The target is the bacterial 16S rRNA (guanine(966)-N(2))-methyltransferase RsmD: MRIVAGEFRGRRLHSPRGLRIRPTTDRVREAVFNIIAAEVPGATVLDLFAGTGALGLEAISRGADRAVFVDRDATAVRLLHTNISLCGAEGRARVIHSSAEHALSKLEAERIVFELIFMDPPYGKGDLEKLLPQLHKVARNFATAVAEHHVKEILPSACGPWLRIKERVYGDTAVSFYLNSPVFENPEDMMSEQ

The starting design is a 91-residue minibinder: MKKIETLEDVLEWVLEVAEEINGLSDEEFLEHLKKWVDEAEEIRKKFPDLGNYLKDRFKDLKEAPDDGIQSFKVIFKLLYSVAEYVKKELQ

Predicted starting complex, target first:
Amino acid sequence: MRIVAGEFRGRRLHSPRGLRIRPTTDRVREAVFNIIAAEVPGATVLDLFAGTGALGLEAISRGADRAVFVDRDATAVRLLHTNISLCGAEGRARVIHSSAEHALSKLEAERIVFELIFMDPPYGKGDLEKLLPQLHKVARNFATAVAEHHVKEILPSACGPWLRIKERVYGDTAVSFYLNSPVFENPEDMMSEQ
Amino acid sequence: MKKIETLEDVLEWVLEVAEEINGLSDEEFLEHLKKWVDEAEEIRKKFPDLGNYLKDRFKDLKEAPDDGIQSFKVIFKLLYSVAEYVKKELQ
Repeated sequence: MRIVAGEFRGRRLHSPRGLRIRPTTDRVREAVFNIIAAEVPGATVLDLFAGTGALGLEAISRGADRAVFVDRDATAVRLLHTNISLCGAEGRARVIHSSAEHALSKLEAERIVFELIFMDPPYGKGDLEKLLPQLHKVARNFATAVAEHHVKEILPSACGPWLRIKERVYGDTAVSFYLNSPVFENPEDMMSEQ
Repeated sequence: MKKIETLEDVLEWVLEVAEEINGLSDEEFLEHLKKWVDEAEEIRKKFPDLGNYLKDRFKDLKEAPDDGIQSFKVIFKLLYSVAEYVKKELQ
């Protein structure tokens, strides 16, 4: 697994050993970042199931301002710190060792908002359906959420202010792209956007 | 297509476009985008204060690429800004 483009291009990330959860391939990650290319420069990024940190580190490599990485697994968190260090990205990275739901509550309490959110959970555990309704709490207006899932996992076309605007299939992997559109949910929140 | 004469009509247009966006294929979206660009231009001309205040949003929509993700962002940013403008004026 390596960073595909930008400042860290060609850097090889350390990968987990033992039981394999299907990680995003370099090819799928390249395709995703081609689609969201305009969203990345200057973005504050959230990687809710960080694993190796490949998604968040690719974003920083391509010009994102900073990334918050969340993972509940202690081994993944140690690996994540190693990969952040390999990229020299410590000053642009924050690691939260917790469940995704706890991290969202913590970030909401801190009033931190994101322009770009990645969700690549273990397949078939219902994490995406559970988290989608909560994402707006930490999302900037018109933020993009990128959900990686198995092609057999059906995600909603809309969830609160999140509208699925694109879906792409790469073998057995599907990637759904959501736009945070508050015009549908709460006009008063729109007035406070300044 | 409903005749647009008042700012209340403009707000109704915003809500109609927002509803139409749901569930479109890439082909259907591009066809609708052309229609929405034409409708937005009519609104811009008919409401010059709104058009001038949001000129960058209208320009972005007119220049929107055929790439679905960028054009979704552009149309939603315009809709949001128009809705905000109209709600303040009707207050």

The site on RsmD centres on hydrophobic strand residues: F142, L163, I165 and L179. Around them lie a helix carrying I35, I36, A38 and the acidic E39, another helical stretch carrying P182, V183 and F184, and the basic pair K166 and R168. The binder meets this surface mainly with helix 4, while helices 1 and 2 add a few contacts.

All structures and binding outcomes described here are computed, not measured. Each round edits the best design so far, called the reference, beginning with the starting design.

## Round 1: K77Q

K77Q, in binder helix 4, leaves predicted affinity about the same. Glutamine rests against target F142 as lysine does, suggesting that this contact does not need a positive charge. Binder Q70 loses its hydrogen bond to target E39 at no evident cost. The reference keeps K77.

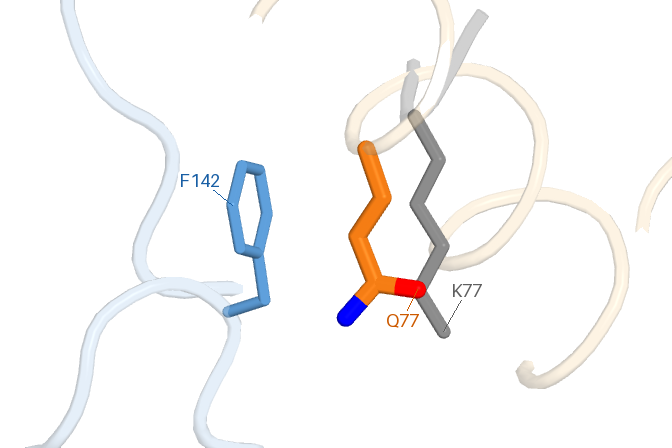
K77Q beside target F142, with the old side chain in gray, the new one in orange and the target's residues in blue. Dashes in these pictures mark polar contacts in a single prediction; the text goes by what most predictions agree on, which may be fewer bonds.

## Round 2: K73N

K73N, one turn earlier in helix 4, is a predicted loss. The lysine lies along target F142 and L179 and forms a salt bridge with E39. With asparagine, the binder cannot be placed reliably, so there are no new contacts to read. A short, neutral side chain probably supplies neither the reach nor the charge that this spot suits. K73 stays.

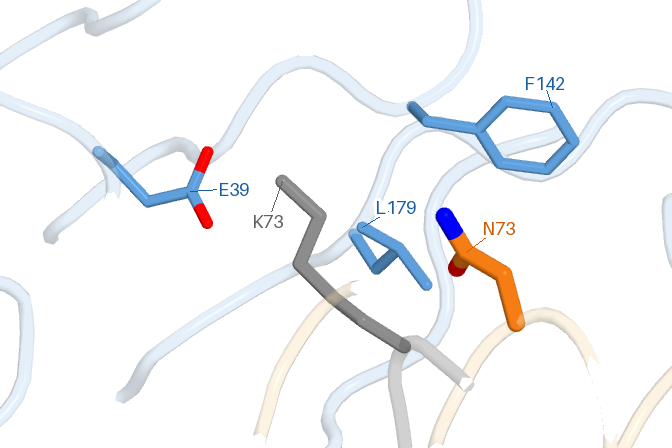
K73N with target E39, F142 and L179.

## Round 3: D26G, Q70H and K73R

With D26G in helix 2 and Q70H and K73R in helix 4, predicted affinity is lower. In the reference, binder D26 pairs with target R168, while Q70 and K73 both engage target E39. The variant has no dependable bound position. Arginine preserves a charge and glycine removes one, but the cost cannot be assigned to any one edit. None is kept.

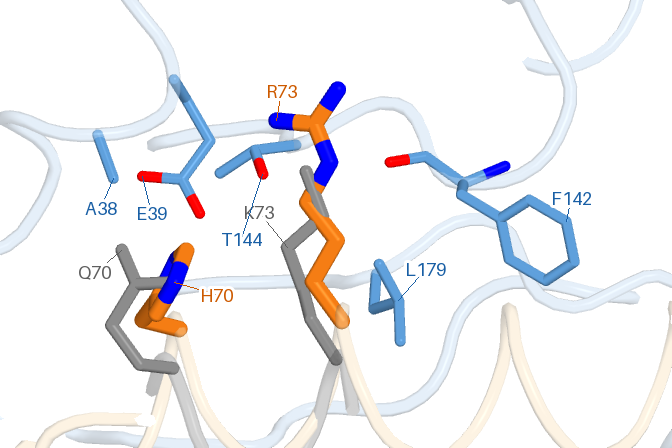
K73R and Q70H with target A38, E39, F142, T144 and L179.

## Round 4: E19Y, F72S and K73Y

The variant carrying E19Y, F72S and K73Y is predicted to bind worse. Binder E19, in helix 1, has no lasting contact to give up, but F72 in helix 4 covers target I165, and K73 pairs with target E39. Removing both a hydrophobic ring and a positive charge is a plausible cause, though the variant's placement is too uncertain to check. The reference stands.

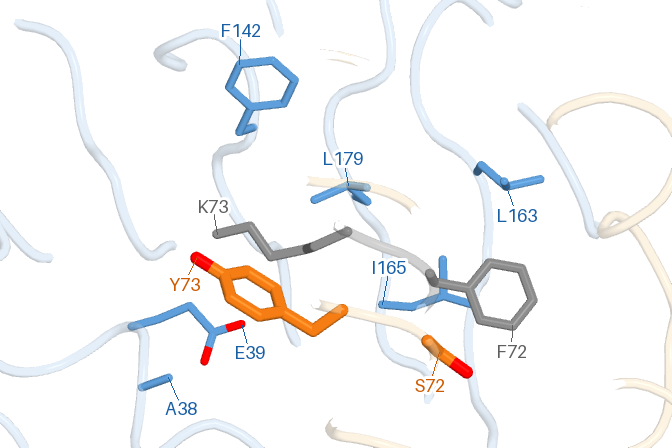
K73Y and F72S with target A38, E39, F142, L163, I165 and L179.

## Round 5: D67E, F72V and K73N

Together, D67E, F72V and K73N give a predicted loss. Binder D67 sits in a loop and only grazes target K166, whereas F72 and K73 lie within the interface. Again no trustworthy complex emerges. Since K73N is unfavorable alone, this round says little about the other two edits, and all three are dropped.

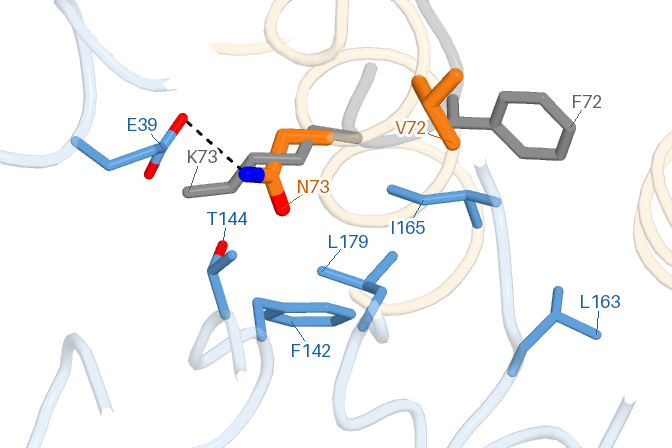
K73N and F72V with target E39, F142, T144, L163, I165 and L179.

## Round 6: N22K

N22K, in helix 1, brings a predicted gain. Asparagine hardly reaches target L163, while lysine settles against target F184. Lysine has a long hydrocarbon stem beneath its charge, which probably suits the aromatic ring. Elsewhere, binder K73 adds a hydrogen bond to the backbone of target F142. This variant becomes the reference.

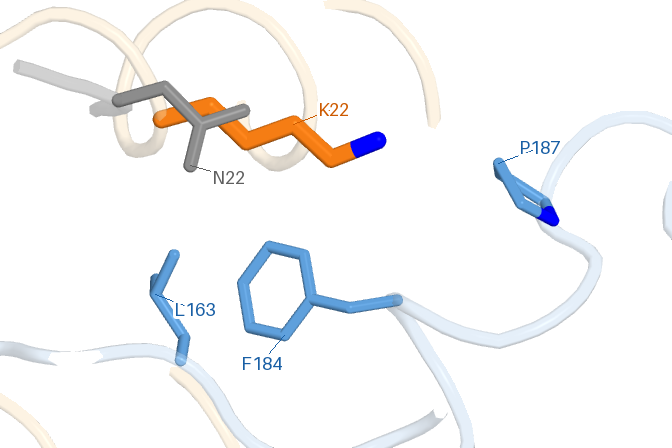
N22K with target L163, F184 and P187.

## Round 7: I69L, Q70A and K87M

Predicted affinity is far lower with I69L, Q70A and K87M, all in helix 4. Leucine at 69 keeps target E39 and I165 but trades I35 and F177 for I36. Alanine at 70 loses the contact with target A38, and methionine at 87 meets target M190 as lysine does.

Binder K73 also leaves target F142 and gains a hydrogen bond to T144, while binder K22 picks up target L163. Disturbed packing along the start of helix 4 may explain the result, but no single edit can be blamed. The reference is unchanged.

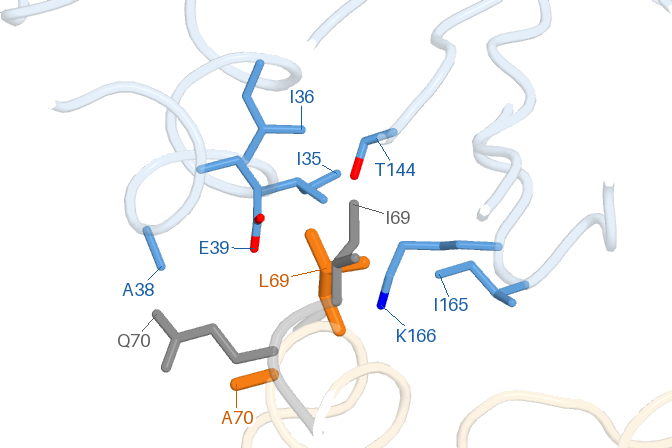
I69L and Q70A with target I35, I36, A38, E39, T144, I165 and K166.

## Round 8: F76Y

F76Y, in the middle of helix 4, is predicted to bind worse. The phenylalanine sits among target F142, L163, I165, L179, S181 and F184, and tyrosine retains all but I165. Its hydroxyl may be costly to bury in such nonpolar surroundings. New contacts from binder V14 to target F184 and from binder K22 to target L163 do not compensate, so F76 stays.

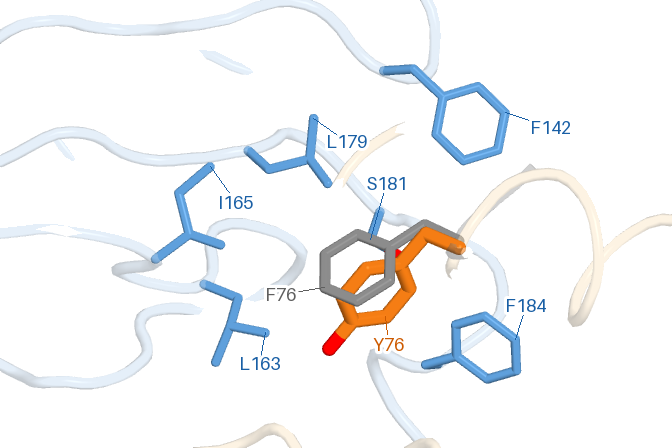
F76Y with target F142, L163, I165, L179, S181 and F184.

## Round 9: D26E, I69L and Q70S

D26E, I69L and Q70S leave predicted binding essentially unchanged. Glutamate at 26 keeps the reference's salt bridges to target K166 and R168 and also lies against K166. Leucine at 69 gains target I36 but loses E39 and F177, and serine at 70 no longer reaches target A38. Binder K73 also loses its hydrogen bond to the target backbone. Helpful and harmful effects could be cancelling, which this round alone cannot establish. The set is not carried forward.

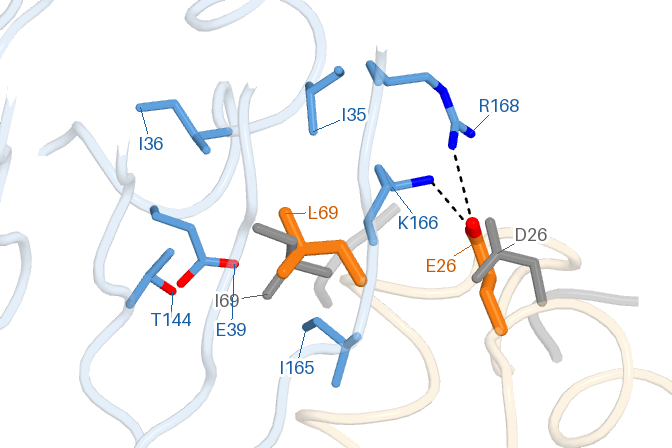
I69L and D26E with target I35, I36, E39, T144, I165, K166 and R168.

## Round 10: I69M

On its own, I69M lowers predicted affinity. Isoleucine spans target I35 and E39 on one side and I165 and F177 on the other, whereas methionine holds only the latter pair. Binder A83 also loses touch with target M190. A compact, branched side chain seems to fit between the target's helix and strand better than a flexible one. The reference retains I69.

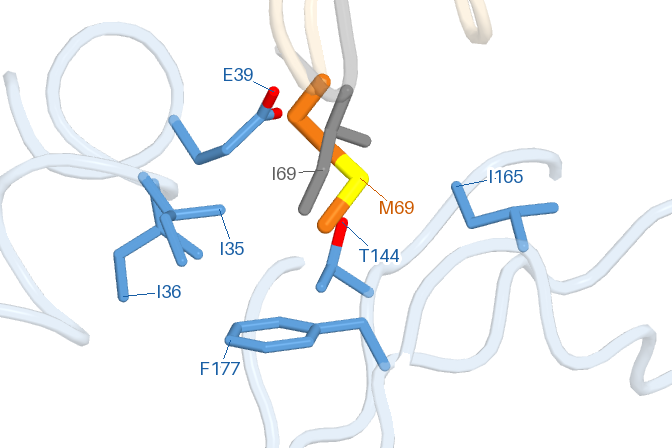
I69M with target I35, I36, E39, T144, I165 and F177.

## Round 11: E19N, F72Y and A83K

The variant with E19N, F72Y and A83K is predicted to bind better. Tyrosine at 72 still covers target I165 and adds a hydrogen bond to its backbone. Further along helix 4, lysine at 83 exchanges alanine's contact with target M190 for a hydrogen bond to the backbone of V183. Asparagine at 19 merely brushes target F184 and M191.

Among other shifts, binder F76 now reaches target V183. The new hydrogen bonds are a reasonable explanation, though no edit is tested alone. All three enter the reference.

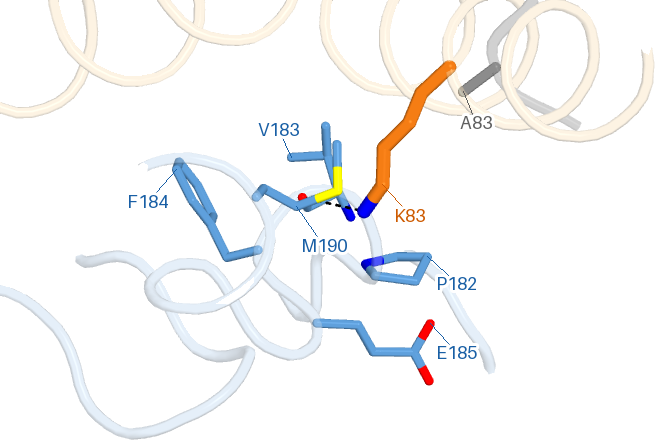
A83K with target P182, V183, F184, E185 and M190.

## Round 12: I69M

Applied to the updated reference, I69M is again a predicted loss. This time methionine keeps target I35 and I165 and gains T144, but gives up E39 and K166. Binder F76 also slips away from target V183 and F184. Both methionine variants lose the contact between position 69 and E39, which supports the idea that shape matters here as well as hydrophobicity. I69 remains.

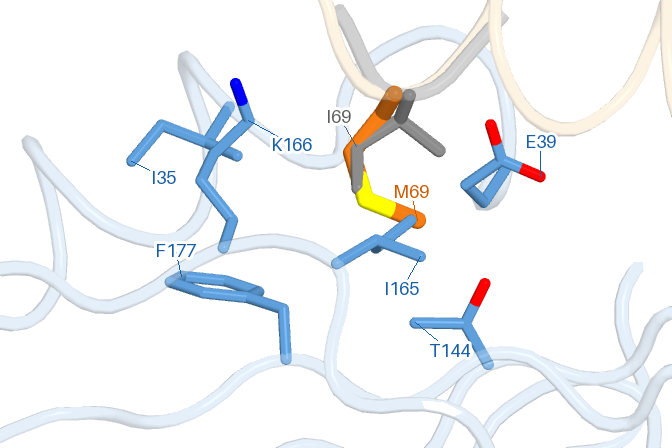
I69M with target I35, E39, T144, I165, K166 and F177.

## Round 13: L15R, Y72F and F76L

Predicted affinity holds about level with L15R, Y72F and F76L. In helix 1, arginine at 15 loses leucine's contact with target M190 and only skims S192. Phenylalanine at 72 stays on target I165 without the hydrogen bond. Leucine at 76 keeps only target F184 from the broad patch that the ring covers. The thinner contacts do not explain the unchanged outcome. The reference stays as it is.

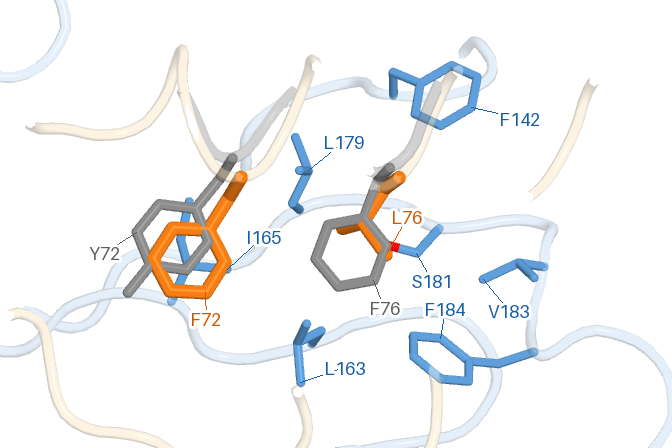
F76L and Y72F with target F142, L163, I165, L179, S181, V183 and F184.

## Round 14: K22S, I75F and F76L

Combining K22S, I75F and F76L produces a predicted loss. Serine at 22 makes only glancing contact where lysine rests on target L163 and F184. Leucine at 76 likewise sits loosely over its patch, and position 75 in helix 4 has no stable target contact before or after. Binder Y72 loses its hydrogen bond to target I165.

Because F76L is tolerated in round 13, it may not be the cause by itself. Shortening both 22 and 76 could leave their shared surface poorly covered. These edits are set aside.

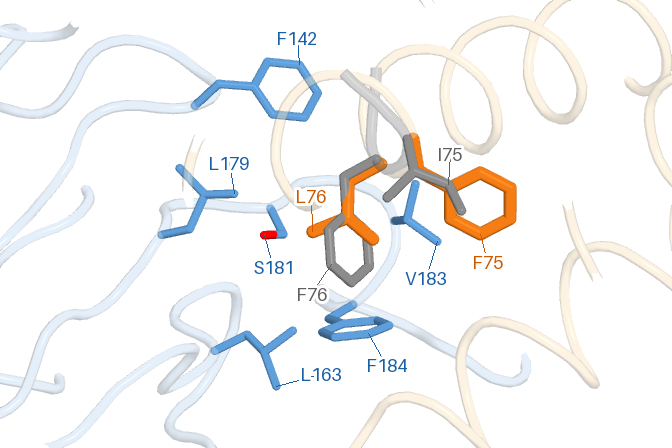
F76L and I75F with target F142, L163, L179, S181, V183 and F184.

## Round 15: D26E

On its own, D26E gives a large predicted gain. Both acids form salt bridges with target K166 and R168, but glutamate, longer by one methylene, also lies along K166. Binder A18, K22 and I69 gain contacts with target V183, A158 and I36 respectively, although binder Y72 loses its hydrogen bond to the target backbone.

The extra reach may let the binder settle more closely while keeping the charges paired. In round 9, the accompanying edits or the different reference may have masked this benefit. E26 joins the reference.

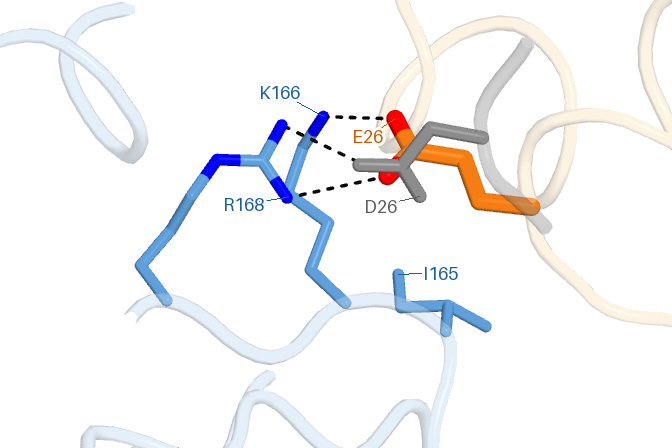
D26E with target I165, K166 and R168.

## Round 16: Q70D

With Q70D, predicted affinity is lower. Glutamine touches target A38 and hydrogen-bonds to E39, whereas aspartate puts a negative charge beside that same glutamate. Repulsion is the likely cause, and binder F76 also loses contact with target F142. Q70 is kept.

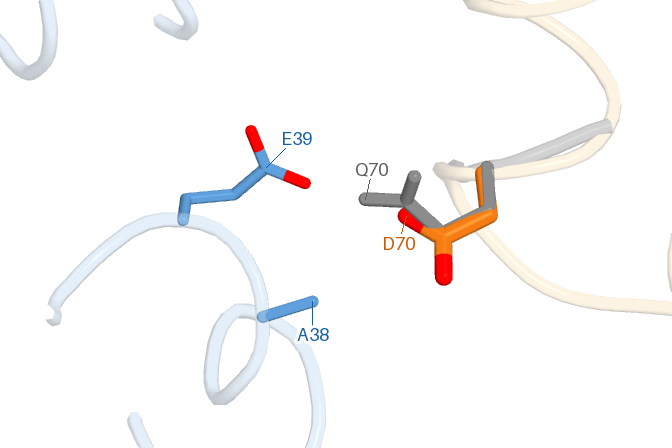
Q70D with target A38 and E39.

## What the predictions favor

The best design is the round 15 variant, which carries E19N, N22K, D26E, F72Y and A83K and is predicted to bind far better than the start, with a confidently modelled interface: MKKIETLEDVLEWVLEVANEIKGLSEEEFLEHLKKWVDEAEEIRKKFPDLGNYLKDRFKDLKEAPDDGIQSYKVIFKLLYSVKEYVKKELQ

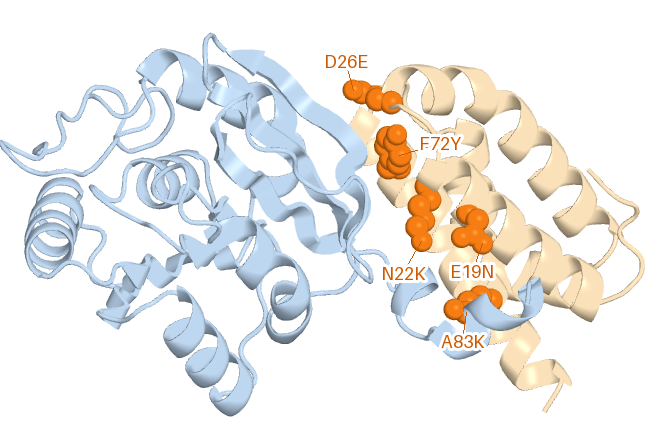
The whole final complex, with the target in pale blue, the binder in pale orange and the side chains that differ from the start as orange spheres.

The predictions favor a helix that lays nonpolar side chains across the target's strands. Binder position 69 does best with isoleucine, between target I35 and I165. Position 76 prefers phenylalanine to tyrosine over target F142, L163, L179 and F184, though leucine is tolerated in one combination. An aromatic ring at 72 covers target L163 and I165, and its hydrogen bond appears dispensable. Binder K77 and Y80 add cover over target F142, with glutamine serving about as well at 77.

Around this core, the predictions favor long side chains that complement their neighbors. These are lysine at 73 for target E39, neutral glutamine at 70 beside the same acid, and glutamate at 26 for target K166 and R168. Lysine at 22 reaches target F184, and lysine at 83, supported only as part of a group, bonds to the backbone of target V183.

The changes to avoid are a short, neutral residue at 73, a negative charge at 70, methionine at 69 and a hydroxyl on the ring at 76. Replacing I69 while shrinking Q70, or shortening 22 and 76 together, also looks risky, although that evidence comes only from combined edits.